# Editing a nanobody against the repressor AllR

The target is AllR, an HTH-type transcriptional repressor from Gammaproteobacteria.

Target sequence: MSATDIKKPRGRPRQTAIESAPAKALDKGLSALRRIAESDGISLNDLSLDLEMPLATLHRLLLTLESHGFVRQSKSDATWSIGIEAFRVGSAFPRAAKLLSIARPVLKDLALKTGETANLGVIDQSEVIFIAQHETHHAIRAFFRPGSRSSWHSSGIGKVIVAFSDPLDQRSQLEKAPFEQFTQHTLVQVDELIQELKRIRNVGYAFDQEERFIGMRCIGAPVFNSNNQVVAGISISGPVARMSDDLIVQLGQETARHGEEISKQLGAGADH

Starting nanobody, numbered sequentially along the chain: EVQLVESGGGLVQAGGSLRLSCVASGIIIRKRQMAWYRQPPGNERDWVATIAEDFTLLADSVKGRFTVSRDNAKNTLYLQMNSLEPEDTATYYCWDSKNNIWGQGTLVTVSS

All structures and binding changes here are computed predictions, not measurements.

## Isoleucine in place of Thr50

With the starting nanobody as the baseline, isoleucine in place of Thr50 sharply lowers predicted affinity. This CDR2 threonine hydrogen-bonds to the backbone of target Ile214. Isoleucine is larger and lacks a hydroxyl, which may explain why no reliable complex is predicted.

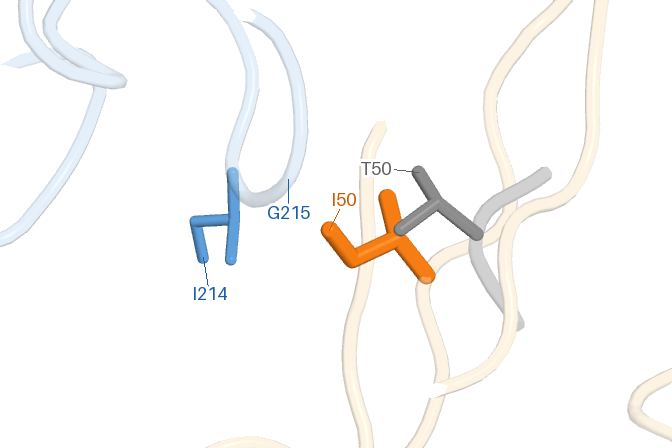
Isoleucine (orange) in place of Thr50 (gray), with target Ile214 and Gly215 (blue). Throughout, dashed lines are the polar contacts of just the one model drawn; the text goes by what most predictions agree on, which may be fewer bonds.

## Aspartate in place of Ser97

For predicted binding, aspartate in place of Ser97 is highly detrimental. This CDR3 serine hydrogen-bonds to the backbone of target Phe182, whereas the aspartate variant cannot be placed with confidence. A negative charge may be costly to bury here.

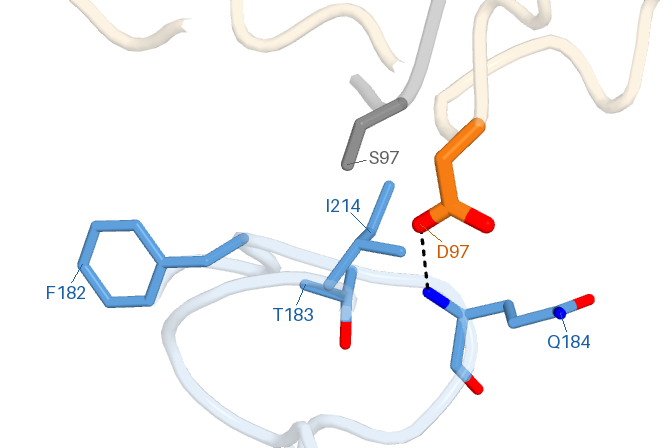
Aspartate in place of Ser97, with target Phe182, Thr183, Gln184 and Ile214.

## Glutamine in place of Arg30

Glutamine in place of Arg30 is predicted to be affinity-neutral. In CDR1, a salt bridge to target Asp50 gives way to a glancing contact with target Asp46, suggesting that the bridge contributes little. The starting nanobody remains the baseline.

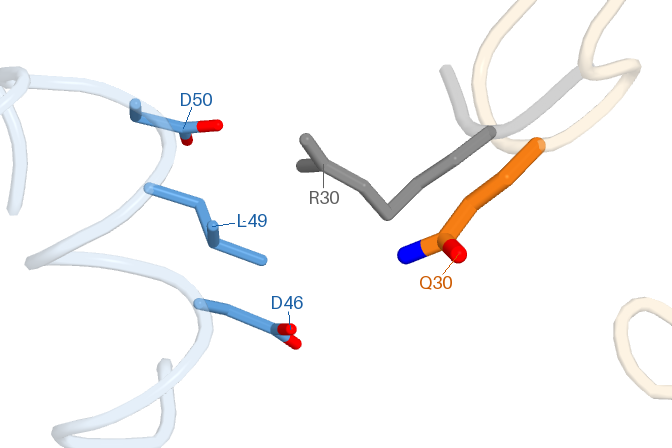
Glutamine in place of Arg30, with target Asp46, Leu49 and Asp50.

## Leucine in place of Thr56

The computed verdict on leucine in place of Thr56 is a gain. This CDR2 threonine only grazes target Ile140, and leucine only grazes target Ala139 and Ile140, so direct contacts explain little.

Nearby, binder Asp54 gains a backbone hydrogen bond with target Phe143, and binder Phe55 meets target Met216, although binder Glu53 approaches the like-charged target Asp50. Leucine may help by changing how the loop sits. The edit joins the baseline.

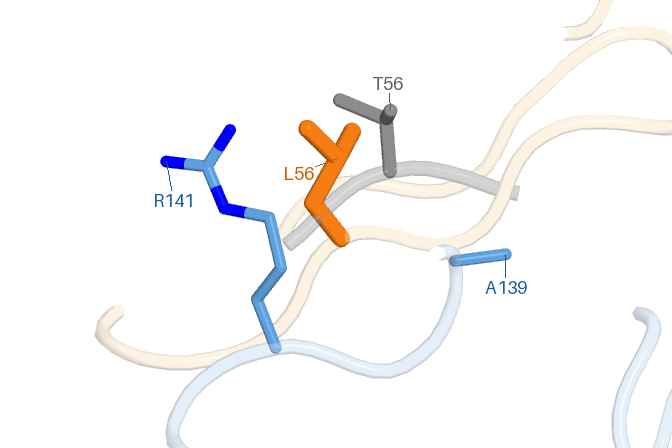
Leucine in place of Thr56, with target Ala139 and Arg141.

## Lysine in place of Arg30

Lysine in place of Arg30 keeps predicted affinity at about the new baseline. Both side chains rest against target Asp46, near the like-charged target Arg35, but lysine lacks arginine's salt bridges to target Asp46 and Asp50. Those bridges appear dispensable, and with nothing gained, arginine stays.

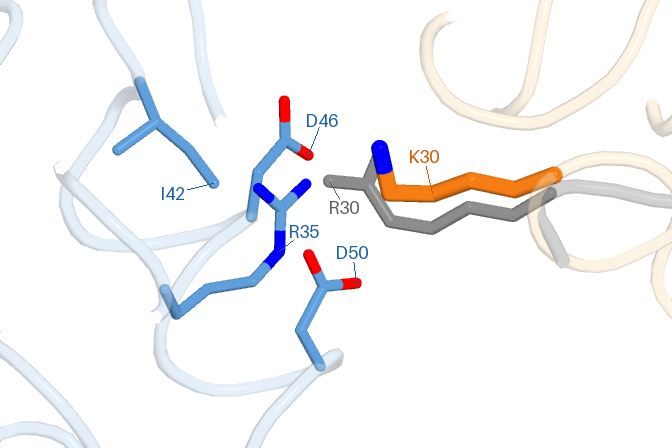
Lysine in place of Arg30, with target Arg35, Ile42, Asp46 and Asp50.

## Asparagine in place of Leu57

For modelled binding, asparagine in place of Leu57 is strongly detrimental. This CDR2 leucine nestles among target Ala139, Ile140, Met216 and Pro239, while asparagine merely brushes Ile140, Gly215 and Pro239. A small polar amide probably covers this nonpolar patch poorly, and a new contact between binder Trp95 and target Gln184 does not compensate.

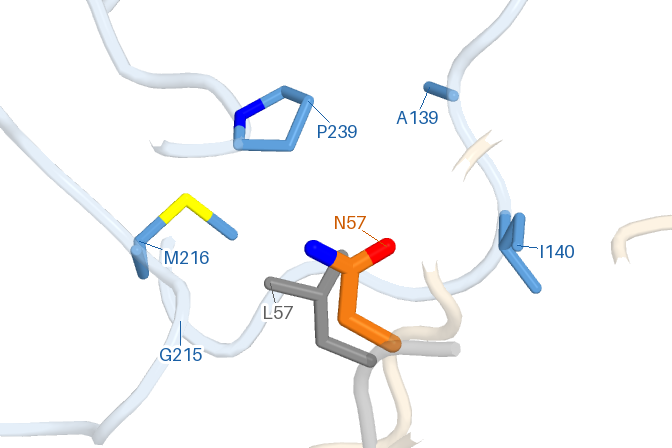
Asparagine in place of Leu57, with target Ala139, Ile140, Met216 and Pro239.

## Glycine in place of Leu56

Glycine in place of Leu56 is predicted to be affinity-reducing. Faint contacts with target Ala139 and Ile140 become a faint one with Phe143. Although other contacts form, the hydrogen bond and Met216 contact that arrived with leucine disappear, and binder Leu57 leaves target Pro239. Glycine's flexibility may loosen the loop.

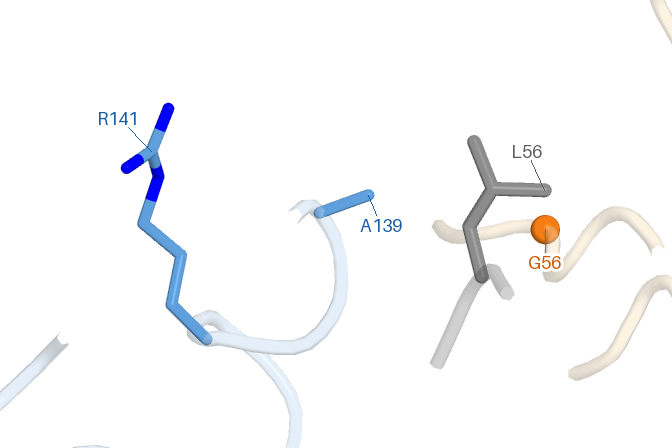
Glycine in place of Leu56, with target Ala139 and Arg141.

## Arginine in place of Leu57

The computed verdict on arginine in place of Leu57 is a large loss. Arginine still lies against target Ile140 and Met216 but gives up Ala139 and Pro239, and the backbone bond from binder Asp54 to target Phe143 is lost. As with asparagine, a polar group seems ill suited to this hydrophobic surface.

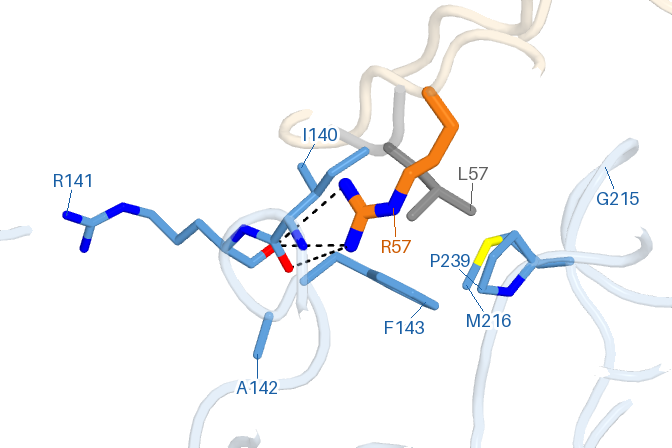
Arginine in place of Leu57, with target Ile140, Phe143, Met216 and Pro239.

## Glycine in place of Asp54

Glycine in place of Asp54 leaves predicted affinity near baseline. This CDR2 position bonds to target Phe143 through main-chain atoms, and glycine preserves that bond, which may be why the side chain matters little. Binder Glu53 moves away from target Asp50, while binder Leu57 loses target Ile140. The baseline keeps aspartate.

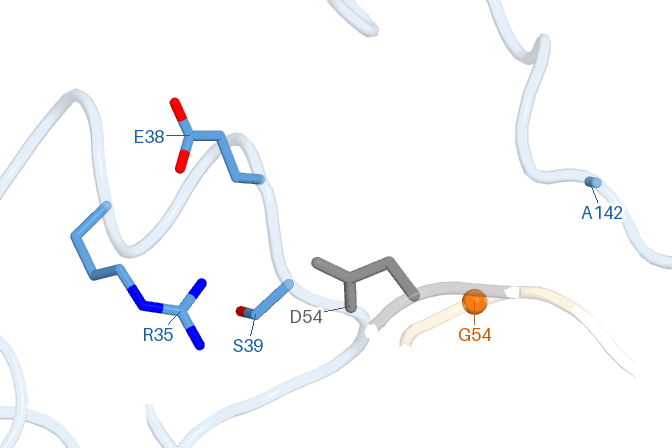
Glycine in place of Asp54, with target Arg35, Glu38, Ser39 and Ala142.

## Phenylalanine in place of Leu56

For predicted binding, phenylalanine in place of Leu56 is detrimental. Leucine's light touch on target Ala139 and Ile140 is lost, and the ring finds no lasting partner. Despite new contacts elsewhere, binder Asp54 loses its bond to target Phe143, and binder Phe55 loses target Met216. Hydrophobicity alone seems insufficient here, and shape probably matters too.

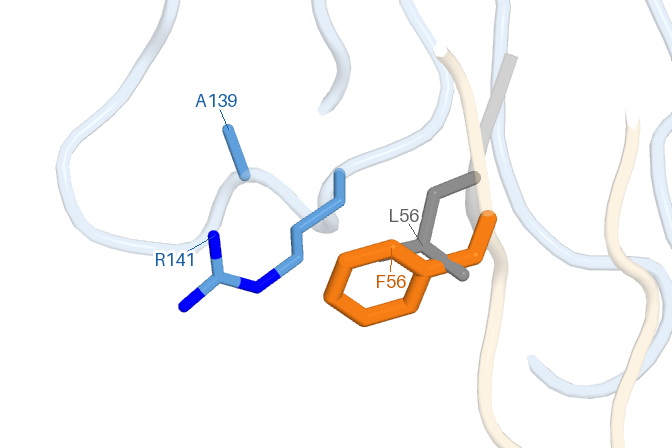
Phenylalanine in place of Leu56, with target Ala139 and Arg141.

## Tyrosine in place of Phe55

Tyrosine in place of Phe55 is modelled as affinity-reducing. This CDR2 phenylalanine lies among target Ile140, Phe143, Phe213 and Met216, of which tyrosine retains only Phe213 and Met216. The added hydroxyl may be hard to accommodate in such nonpolar surroundings.

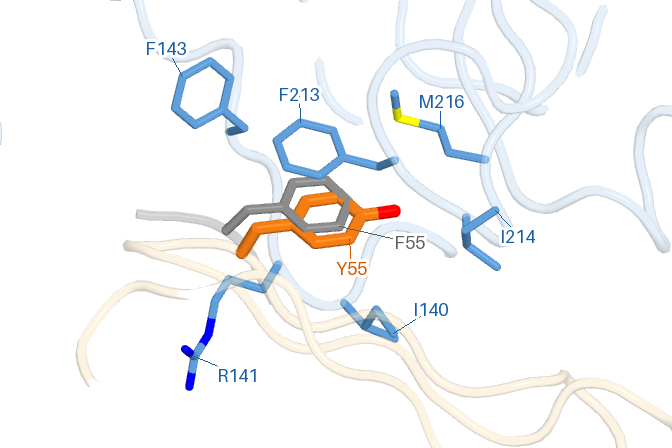
Tyrosine in place of Phe55, with target Ile140, Phe143, Phe213 and Met216.

## Tyrosine in place of Arg30

The computed verdict on tyrosine in place of Arg30 is neutral. Salt bridges to target Asp46 and Asp50 are exchanged for contact with target Leu49 and a hydrogen bond to Asp50, and the positive charge beside target Arg35 is removed. These changes may roughly cancel, and the edit is not kept.

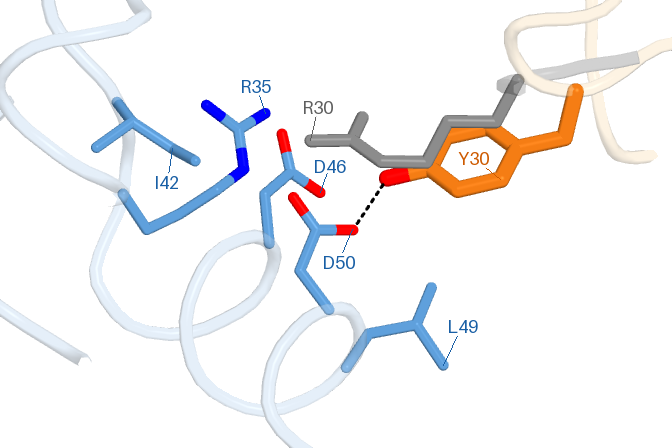
Tyrosine in place of Arg30, with target Arg35, Asp46, Leu49 and Asp50.

## Tryptophan in place of Phe55

Against the baseline, tryptophan in place of Phe55 greatly lowers predicted affinity. The indole keeps target Phe143 and Phe213 and reaches Ala142, but loses Ile140 and Met216. Binder Asp54 also loses its bond to target Phe143, and binder Leu57 parts from target Pro239, suggesting that the larger ring displaces the loop.

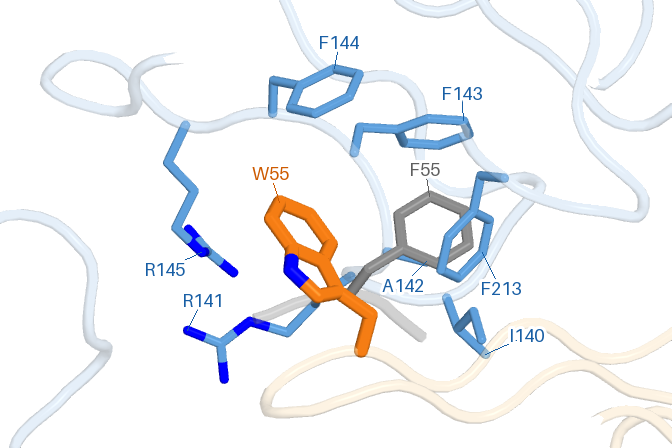
Tryptophan in place of Phe55, with target Ile140, Ala142, Phe143 and Phe213.

## Isoleucine in place of Phe55

For modelled binding, isoleucine in place of Phe55 is detrimental. It holds target Phe143 and Phe213 but not Ile140 or Met216, and binder Asp54 and Leu57 suffer the same losses as with tryptophan. A shorter, branched side chain apparently cannot span the site as a flat phenyl ring does.

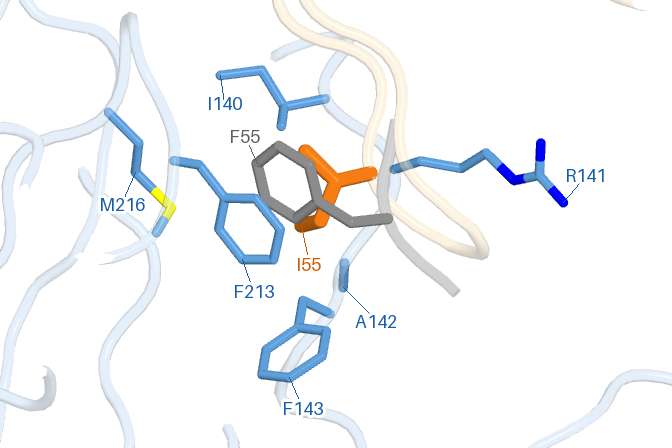
Isoleucine in place of Phe55, with target Ile140, Phe143, Phe213 and Met216.

## Tryptophan in place of Thr50

Tryptophan in place of Thr50 is predicted to be severely affinity-reducing. Threonine hydrogen-bonds to the backbone of target Ile214, while tryptophan yields no dependable binding geometry to inspect. Together with the isoleucine result, this suggests a need for small size, a hydroxyl, or both.

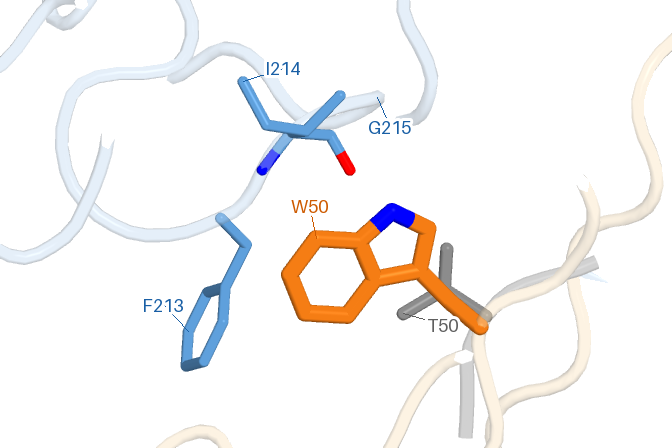
Tryptophan in place of Thr50, with target Phe213, Ile214 and Gly215.

## Valine in place of Ser97

The computed verdict on valine in place of Ser97 is a gain. Serine's hydrogen bond to the backbone of target Phe182 is replaced by close contact with target Thr183 and Ile214, and binder Lys98 forms a salt bridge with target Glu180. The bond between binder Asp54 and target Phe143 disappears, so it is evidently not essential.

The site seems to reward compact nonpolar packing, and aspartate probably suffered more from its charge than from the missing hydroxyl. Valine joins Leu56 in the baseline.

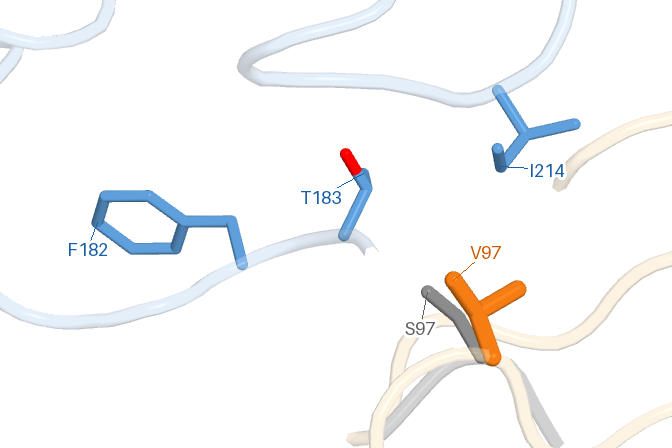
Valine in place of Ser97, with target Phe182, Thr183 and Ile214.

## Tyrosine in place of Arg30, alongside Val97

Tyrosine in place of Arg30 keeps predicted affinity close to the updated baseline. A salt bridge to target Asp50 is traded for contact with target Leu49, and binder Lys98 loses its bridge to target Glu180. The position again appears tolerant, and arginine stays.

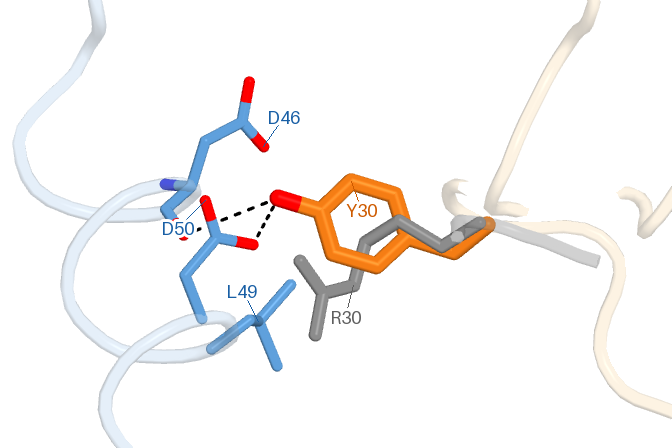
Tyrosine in place of Arg30, with target Asp46, Leu49 and Asp50.

## Leucine in place of Thr56 with valine in place of Ser97

The best design carries these two edits. Its interface is modelled with confidence, and it is predicted to bind far better than the starting nanobody.

Final sequence: EVQLVESGGGLVQAGGSLRLSCVASGIIIRKRQMAWYRQPPGNERDWVATIAEDFLLLADSVKGRFTVSRDNAKNTLYLQMNSLEPEDTATYYCWDVKNNIWGQGTLVTVSS

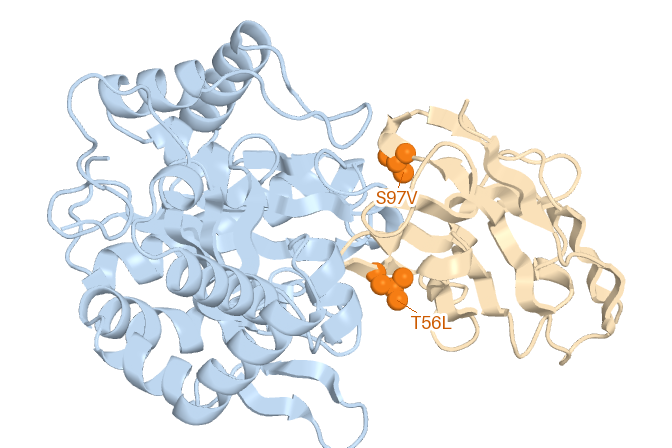
The final complex, with AllR pale blue, the nanobody pale orange, and its Leu56 and Val97 side chains as orange spheres.

The predictions favor a binder that fits closely against AllR's nonpolar surface around Ile140, Phe213, Ile214, Met216 and Pro239. In the nanobody's CDR2, they favor phenylalanine at 55 over larger, hydroxylated or aliphatic alternatives, and leucine at 57 over polar or charged ones. Position 50 does best with a small threonine that reaches the target backbone, so bulkier hydrophobic residues are best avoided there. Leucine at 56 outperforms threonine, glycine and phenylalanine, perhaps through loop shape.

In CDR3, the predictions favor a compact nonpolar valine at 97 and strongly disfavor aspartate. The charged side chains at binder positions 30 and 54 appear to matter much less, since every replacement tried leaves predicted affinity about the same.